The binder covers a largely helical surface on a GNAT-family acetyltransferase from Saliniramus, where exposed nonpolar side chains lie beside a cluster of charged ones. It is a 65-residue minibinder that meets this surface mainly with its first two helices.

Target sequence: MSVIRPVRDGDAQDLFGLLTLCFAEYPGCFTDPHDDLPDLLRPASHAAENGIDFFVIEDDGGRVCASIAMDNPAPQTIEIHRLYVRPDCRGRGLARMLVDHVETRARAAGATRIILWSDTRFENAHALYEKRGYVRAPQARELGDVSGSVEWFFDKKL

Starting binder: RRASLSIMERFVKAIFDYFRGYRDDPELGREYAPILLQNFERMYEKGIISEEVYEELREFLESFQ

Here is the predicted structure of the unmutated complex.
Amino acid sequence: MSVIRPVRDGDAQDLFGLLTLCFAEYPGCFTDPHDDLPDLLRPASHAAENGIDFFVIEDDGGRVCASIAMDNPAPQTIEIHRLYVRPDCRGRGLARMLVDHVETRARAAGATRIILWSDTRFENAHALYEKRGYVRAPQARELGDVSGSVEWFFDKKL
Amino acid sequence: RRASLSIMERFVKAIFDYFRGYRDDPELGREYAPILLQNFERMYEKGIISEEVYEELREFLESFQ
């Protein structure tokens, strides 16, 4: 049974592995030890320090297999971050469950809008968001990171 | 004399610790090891990790197989 829970600092190992496996599927996407590790070595503490709500799902063996984070970058606006599903756990609706969780929390908090930026290479994530009523804007941003990431902006009115 | 691990030492340790967790599920470990090896080779080629770090990760993941 899939249960969404808040992240713990003890999840660091599983989250780093989750991120690394998800990025390894896309040629040119890399975990960056300098940029990603500091946040993920203390994920609950980092989230608390930065006003982030960070949630995970465990597999049947107690390992973290999916994640999502959210913060509030502007009044009545929620932003999604860190939506990942471990490759062997896909096809079970976990990403949908996590996005639903954020949408429920966003509505309860009085948000009128959810936004996100998604790497142009993450086509399955784009399809998920579009099926759920997120609209891709024409603007893109270049991150200048080790992965050469370019991201699409997605927006959903609640 | 307590020294913090460098960022690269922490990266290597995190991979070792994570992959050891698949010791009791060797089918998943065997499935994931080639994917990670290819990714780490690309990271080395782009200078994200040093040759020494890459060799250590490679030896570990190959021995898991």

All structures and outcomes here come from computational prediction, with nothing measured. Each mutant is made from the best design so far and compared with it.

## Mutant 1: positions 7, 11, 40

Changing isoleucine 7 to serine, phenylalanine 11 to tryptophan and phenylalanine 40 to threonine lowers predicted affinity. The original side chains cover the target's Phe16, Thr20, Pro33, His34 and Leu37. The mutant cannot be placed reliably, so lost nonpolar contact is only a possible cause.

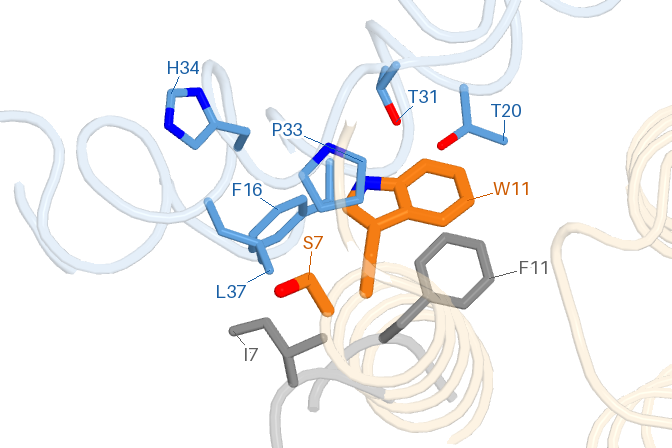
Phenylalanine 11 to tryptophan and isoleucine 7 to serine, with old side chains gray, new ones orange, and target residues, including Phe16 and Pro33, blue. Each close-up shows one of several predicted models, with close polar atoms joined by dashes; the text counts only contacts that most of the models share.

## Mutant 2: positions 7, 11, 32, 48

Isoleucine 7 to leucine, phenylalanine 11 to tyrosine, tyrosine 32 to arginine and isoleucine 48 to phenylalanine give a poorer predicted binder. The substitutions span the interface, from the target's Pro33 and Val146 to its Asp88. With the new geometry uncertain, none can be singled out.

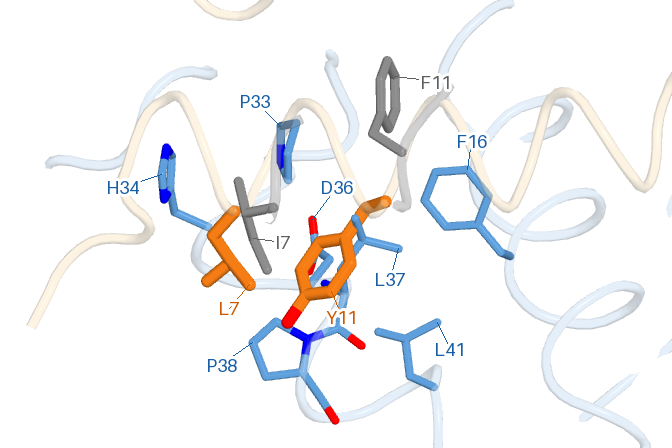
Phenylalanine 11 to tyrosine and isoleucine 7 to leucine, overlaid on the earlier pose near target Phe16 and Pro33.

## Mutant 3: positions 8, 32, 42, 43

With methionine 8 to valine, tyrosine 32 to lysine, arginine 42 to isoleucine and methionine 43 to isoleucine, predicted affinity falls. Tyr32, on the binder's second helix, rests on the target's Leu21 and hydrogen-bonds to its Asp88. Lysine complements that aspartate's charge but may miss the ring's broad surface, though no dependable structure shows this.

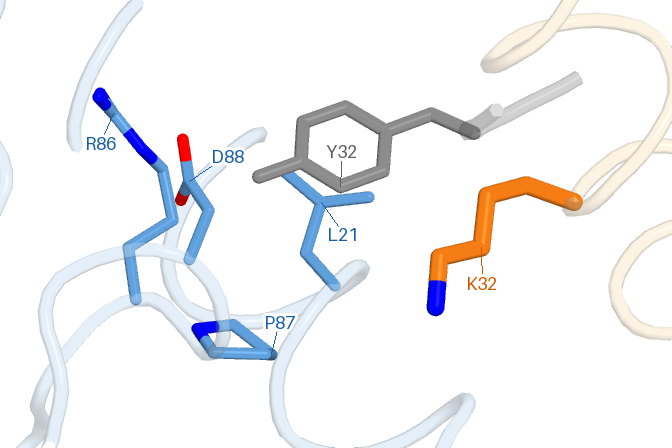
Tyrosine 32 to lysine, beside target Leu21 and Asp88.

## Mutant 4: positions 10, 18

Arginine 10 to alanine with tyrosine 18 to arginine is less likely to bind, by the model. On the binder's first helix, Arg10 only grazes the target's Leu41, whereas Tyr18 lies across target Gln13, Asp14, Gly17 and Leu21. Glycine leaves room for a flat ring, so losing Tyr18 is the likelier cost, although the mutant's placement is unsure.

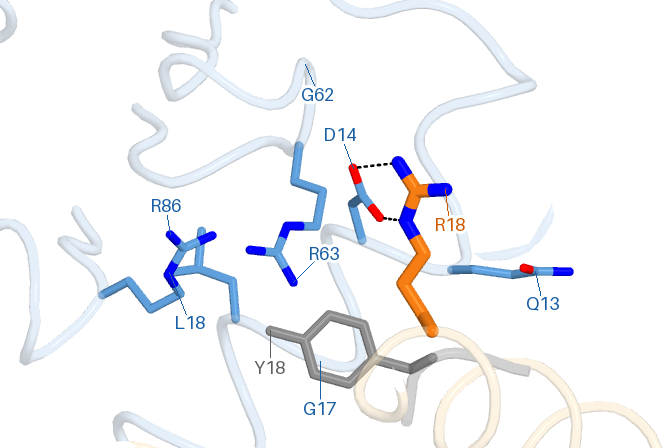
Tyrosine 18 to arginine, near target Asp14 and Gly17.

## Mutant 5: positions 10, 14, 35

After arginine 10 to tyrosine, alanine 14 to leucine and isoleucine 35 to leucine, predicted affinity rises. Tyr10 settles against the target's Leu41, plausibly because a ring suits that nonpolar neighbor better than a charge does. Leu14 keeps the contact with target Phe16, and Leu35 reaches target Glu25 as well as Ala24. All three are carried forward.

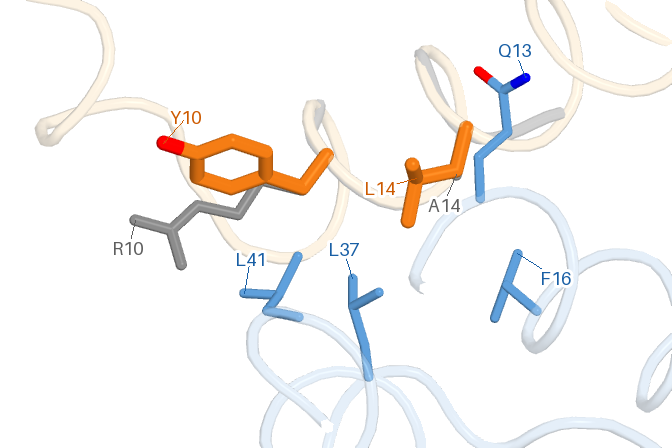
Alanine 14 to leucine and arginine 10 to tyrosine, by target Phe16 and Leu41.

## Mutant 6: positions 10, 11, 48

Tyrosine 10 to methionine, phenylalanine 11 to tyrosine and isoleucine 48 to leucine leave predicted affinity about the same. Met10 touches the target's Leu37 and Leu41, Tyr11 adds a hydrogen bond to target Thr20, and Leu48 keeps the old contacts. The new bond may only repay the cost of taking a hydroxyl out of water. The mutant is not kept.

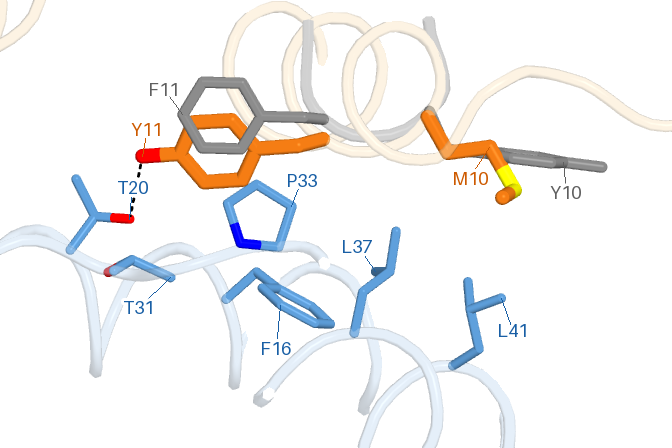
Phenylalanine 11 to tyrosine and tyrosine 10 to methionine, with target Thr20, Leu37 and Leu41.

## Mutant 7: positions 7, 11, 18

Combining isoleucine 7 to tryptophan, phenylalanine 11 to tyrosine and tyrosine 18 to valine makes a far poorer predicted binder, with no trustworthy pose. Tyr11 is tolerated in mutant 6, so suspicion falls on the others. Tryptophan may crowd the target's Pro33 and Leu37, and valine cannot span the surface that Tyr18 covers.

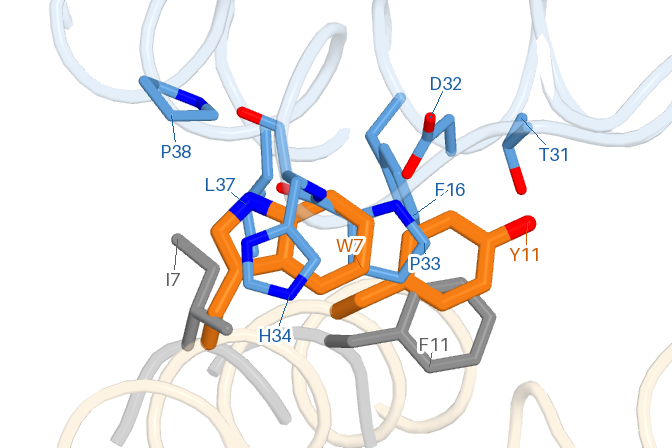
Phenylalanine 11 to tyrosine and isoleucine 7 to tryptophan, superimposed on the earlier pose near target Pro33 and Leu37.

## Mutant 8: positions 18, 22

Tyrosine 18 to valine and tyrosine 22 to glutamine send predicted affinity sharply lower. One ring is lost from the target's Gly17 region and the other from its Arg63, and the resulting arrangement is unclear. Replacing Tyr18 again accompanies a loss, though never in isolation.

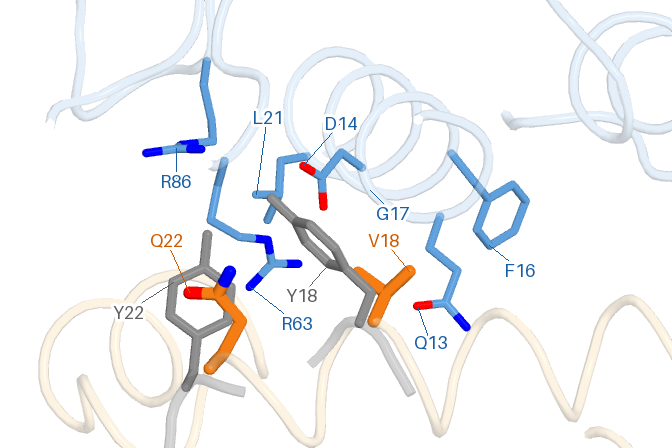
Tyrosine 18 to valine and tyrosine 22 to glutamine, near target Gly17 and Arg63.

## Mutant 9: positions 4, 35

With serine 4 to aspartate and leucine 35 to glutamate, predicted affinity is lower. Position 4 makes no lasting contact in either form. Glu35 stays on the target's Ala24 but leaves its Glu25, perhaps because like charges repel.

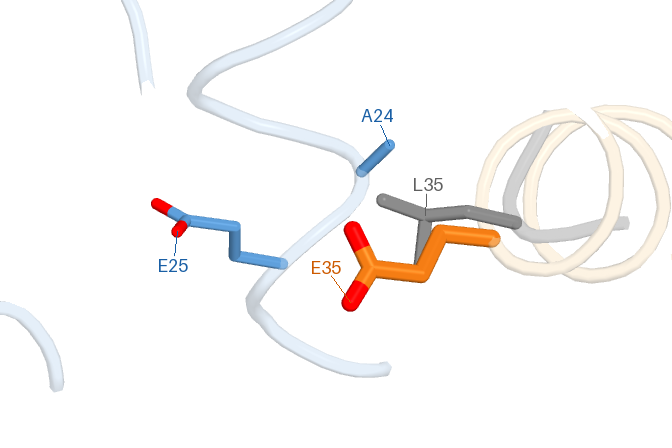
Leucine 35 to glutamate, beside target Ala24 and Glu25.

## Mutant 10: positions 3, 10, 14, 42

Alanine 3 to leucine, tyrosine 10 to phenylalanine, leucine 14 to alanine and arginine 42 to glutamine yield a better predicted binder. Phe10 adds the target's Ala12, Gln13 and Phe16 to its Leu41 contact, possibly using room freed by the smaller Ala14. Leu3 has no stable partner, and Gln42 stays on target Phe30.

Nearby, the binder's Tyr18 trades target Gln13 for Leu18 and gains hydrogen bonds to Arg86 and the Val64 backbone. An unchanged residue can thus find new partners. This becomes the best design so far.

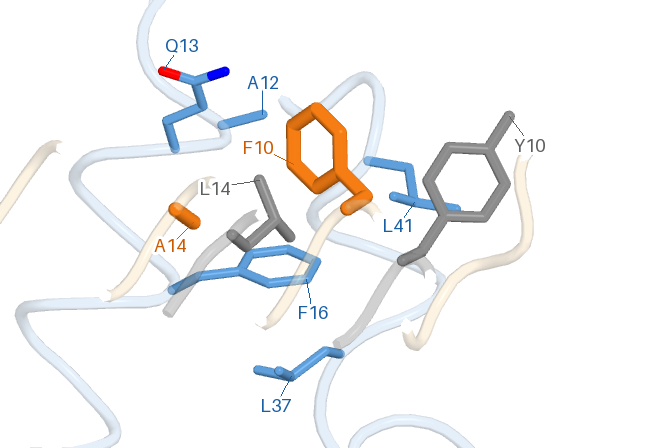
Tyrosine 10 to phenylalanine and leucine 14 to alanine, with target Ala12, Gln13, Phe16 and Leu41.

## Mutant 11: positions 32, 36

Tyrosine 32 to asparagine plus leucine 36 to valine is much less likely to bind, by the model. Asn32 still reaches the target's Leu21 but loses its Pro87 and Asp88, while Val36 adds target Thr20. The binder's Tyr18 also loses its bond to target Val64, suggesting that the smaller side chains unsettle neighboring contacts.

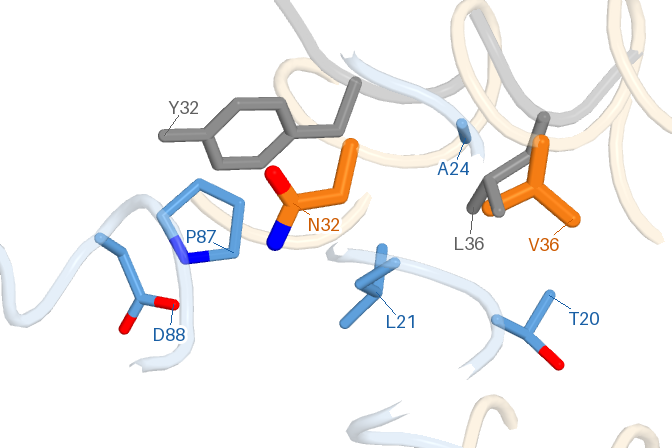
Tyrosine 32 to asparagine and leucine 36 to valine, near target Leu21, Pro87 and Asp88.

## Mutant 12: positions 7, 10, 43

On changing isoleucine 7 to leucine, phenylalanine 10 to tyrosine and methionine 43 to phenylalanine, predicted affinity falls steeply. The original residues together cover the target's Phe16, Phe30, Pro33 and Leu41, among others. Shape may matter as much as hydrophobicity here, but the modelled complex is too uncertain to explain the loss.

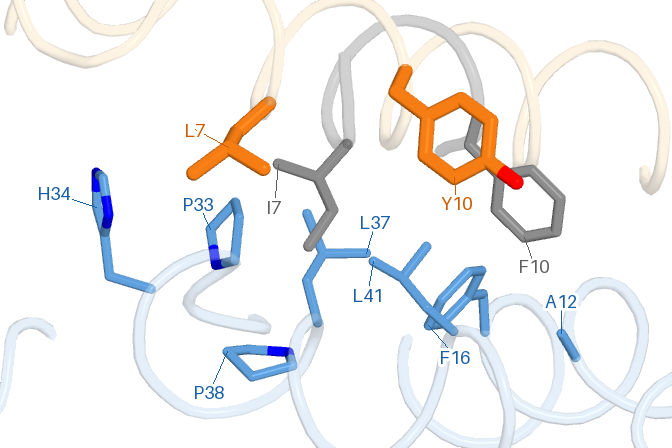
Phenylalanine 10 to tyrosine and isoleucine 7 to leucine, by target Phe16, Pro33 and Leu41.

## Mutant 13: positions 8, 19, 43

Methionine 8 to lysine, phenylalanine 19 to leucine and methionine 43 to leucine produce a much poorer predicted binder. Both methionines touch the target's Pro33, and Phe19 covers its Gly17 and Leu21. Adding a charge and removing a ring could each hurt, but the new contacts cannot be established.

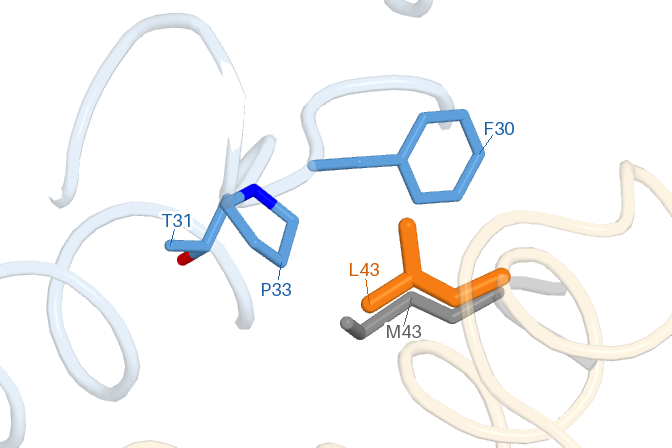
Methionine 43 to leucine, near target Phe30 and Pro33.

## Mutant 14: positions 21, 32

With glycine 21 to glutamine and tyrosine 32 to phenylalanine, predicted affinity is higher. Phe32 retains the target's Leu21, Pro87 and Asp88 without a hydrogen bond, which suggests that the ring matters more than the hydroxyl. Gln21 only brushes target Asp59, Arg63 and Arg86, though replacing glycine may steady the first helix. Both substitutions are kept.

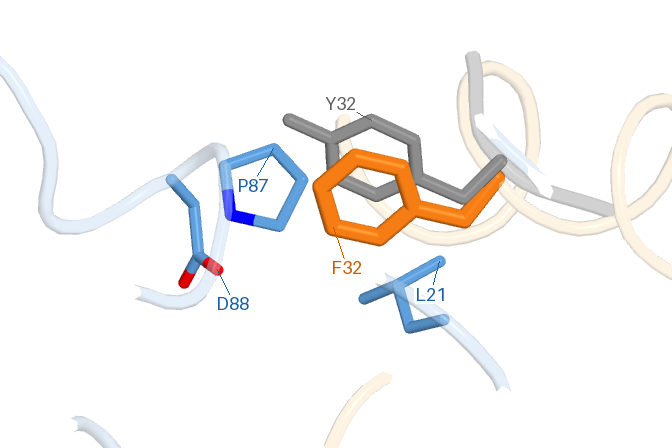
Tyrosine 32 to phenylalanine, with target Leu21, Pro87 and Asp88.

## Mutant 15: positions 28, 43

Leucine 28 to asparagine and methionine 43 to glutamine make the design more likely to bind, by the model. Asn28 largely withdraws from the target's Asp88, and Gln43 keeps target Phe30 while losing Pro33. These thinner contacts do not explain the gain, but the binder's Leu35 and Leu36 now meet target Ala24, so the second helix may sit better. The pair is carried forward.

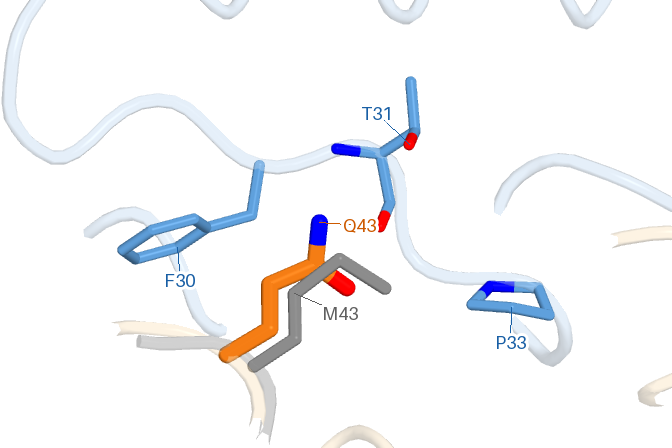
Methionine 43 to glutamine, beside target Phe30 and Pro33.

## Mutant 16: positions 2, 31, 35

After arginine 2 to valine, glutamate 31 to lysine and leucine 35 to glutamate, predicted affinity is essentially unchanged. Positions 2 and 31 form no persistent contacts, and Glu35 keeps the target's Ala24. Unlike in mutant 9, there is no contact with target Glu25 to lose, which may be why glutamate is tolerated. The best design so far stands.

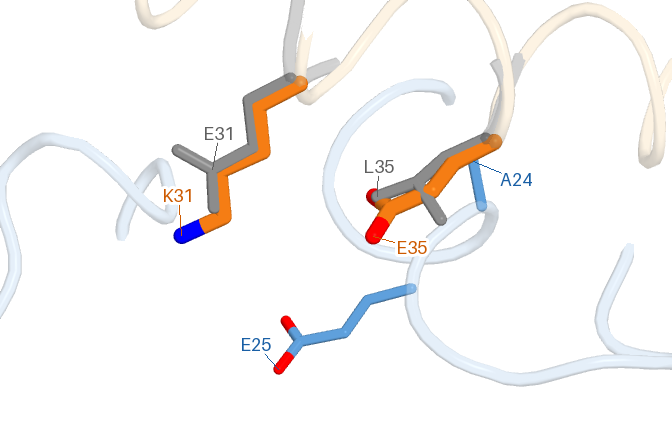
Leucine 35 to glutamate and glutamate 31 to lysine, with target Ala24 and Glu25.

## Mutant 17: positions 13, 31

Lysine 13 to glutamate and glutamate 31 to lysine give a comparable predicted binder. Binder position 13 skims the target's Gln13 with either charge, and position 31 remains unengaged. The binder's Asp17 gains a salt bridge to target Arg63 but also nears target Asp14, so attraction and repulsion may cancel. Neither substitution is kept.

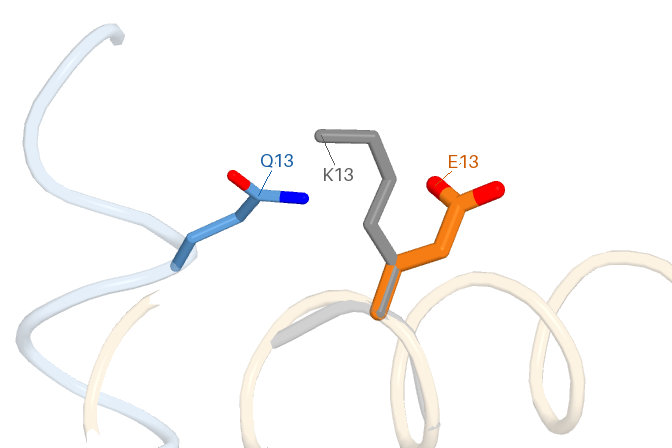
Lysine 13 to glutamate, near target Gln13.

## The resulting design

Mutant 15 is the best overall, with far higher predicted affinity than the start. It carries Leu3, Phe10, Gln21, Asn28, Phe32, Leu35, Gln42 and Gln43, and its interface is modelled with confidence.

Final sequence: RRLSLSIMEFFVKAIFDYFRQYRDDPENGREFAPLLLQNFEQQYEKGIISEEVYEELREFLESFQ

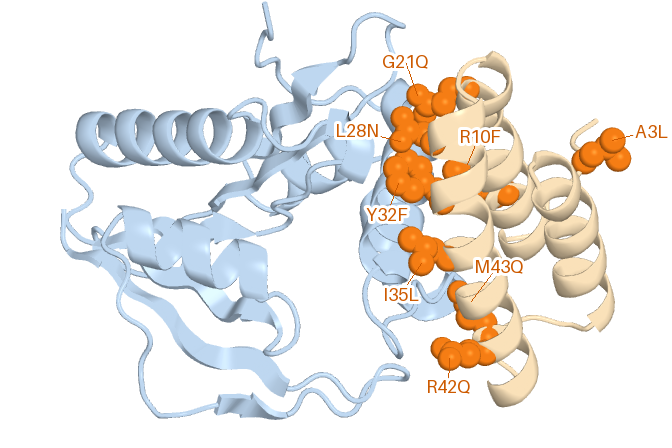
The final complex, with the target pale blue, the binder pale orange and side chains that differ from the start as orange spheres.

Because the substitutions come in groups, preferences at single positions are inferences. On the binder's first helix, the predictions favor nonpolar Ile7, Met8, Phe10 and Phe11 over the target's Phe16, Pro33, Leu37 and Leu41, with a small Ala14 alongside. Tyr18 supplies a ring over target Gly17 and hydrogen bonds to Val64 and Arg86, while the binder's Gln21 and Tyr22 also bond to that arginine.

On the second helix, they favor an aromatic ring at 32 against the target's Leu21, Pro87 and Asp88, and leucines at 35 and 36 by its Ala24. Target Phe30 accepts polar neighbors in the binder's Asn39, Gln42 and Gln43, together with Ile48 from the following loop.

The predictions argue against replacing the binder's Ile7 or Tyr18, putting a charged or small polar residue at 32, or placing a branched or aromatic one at 43. Every mutant carrying such a substitution has lower predicted affinity.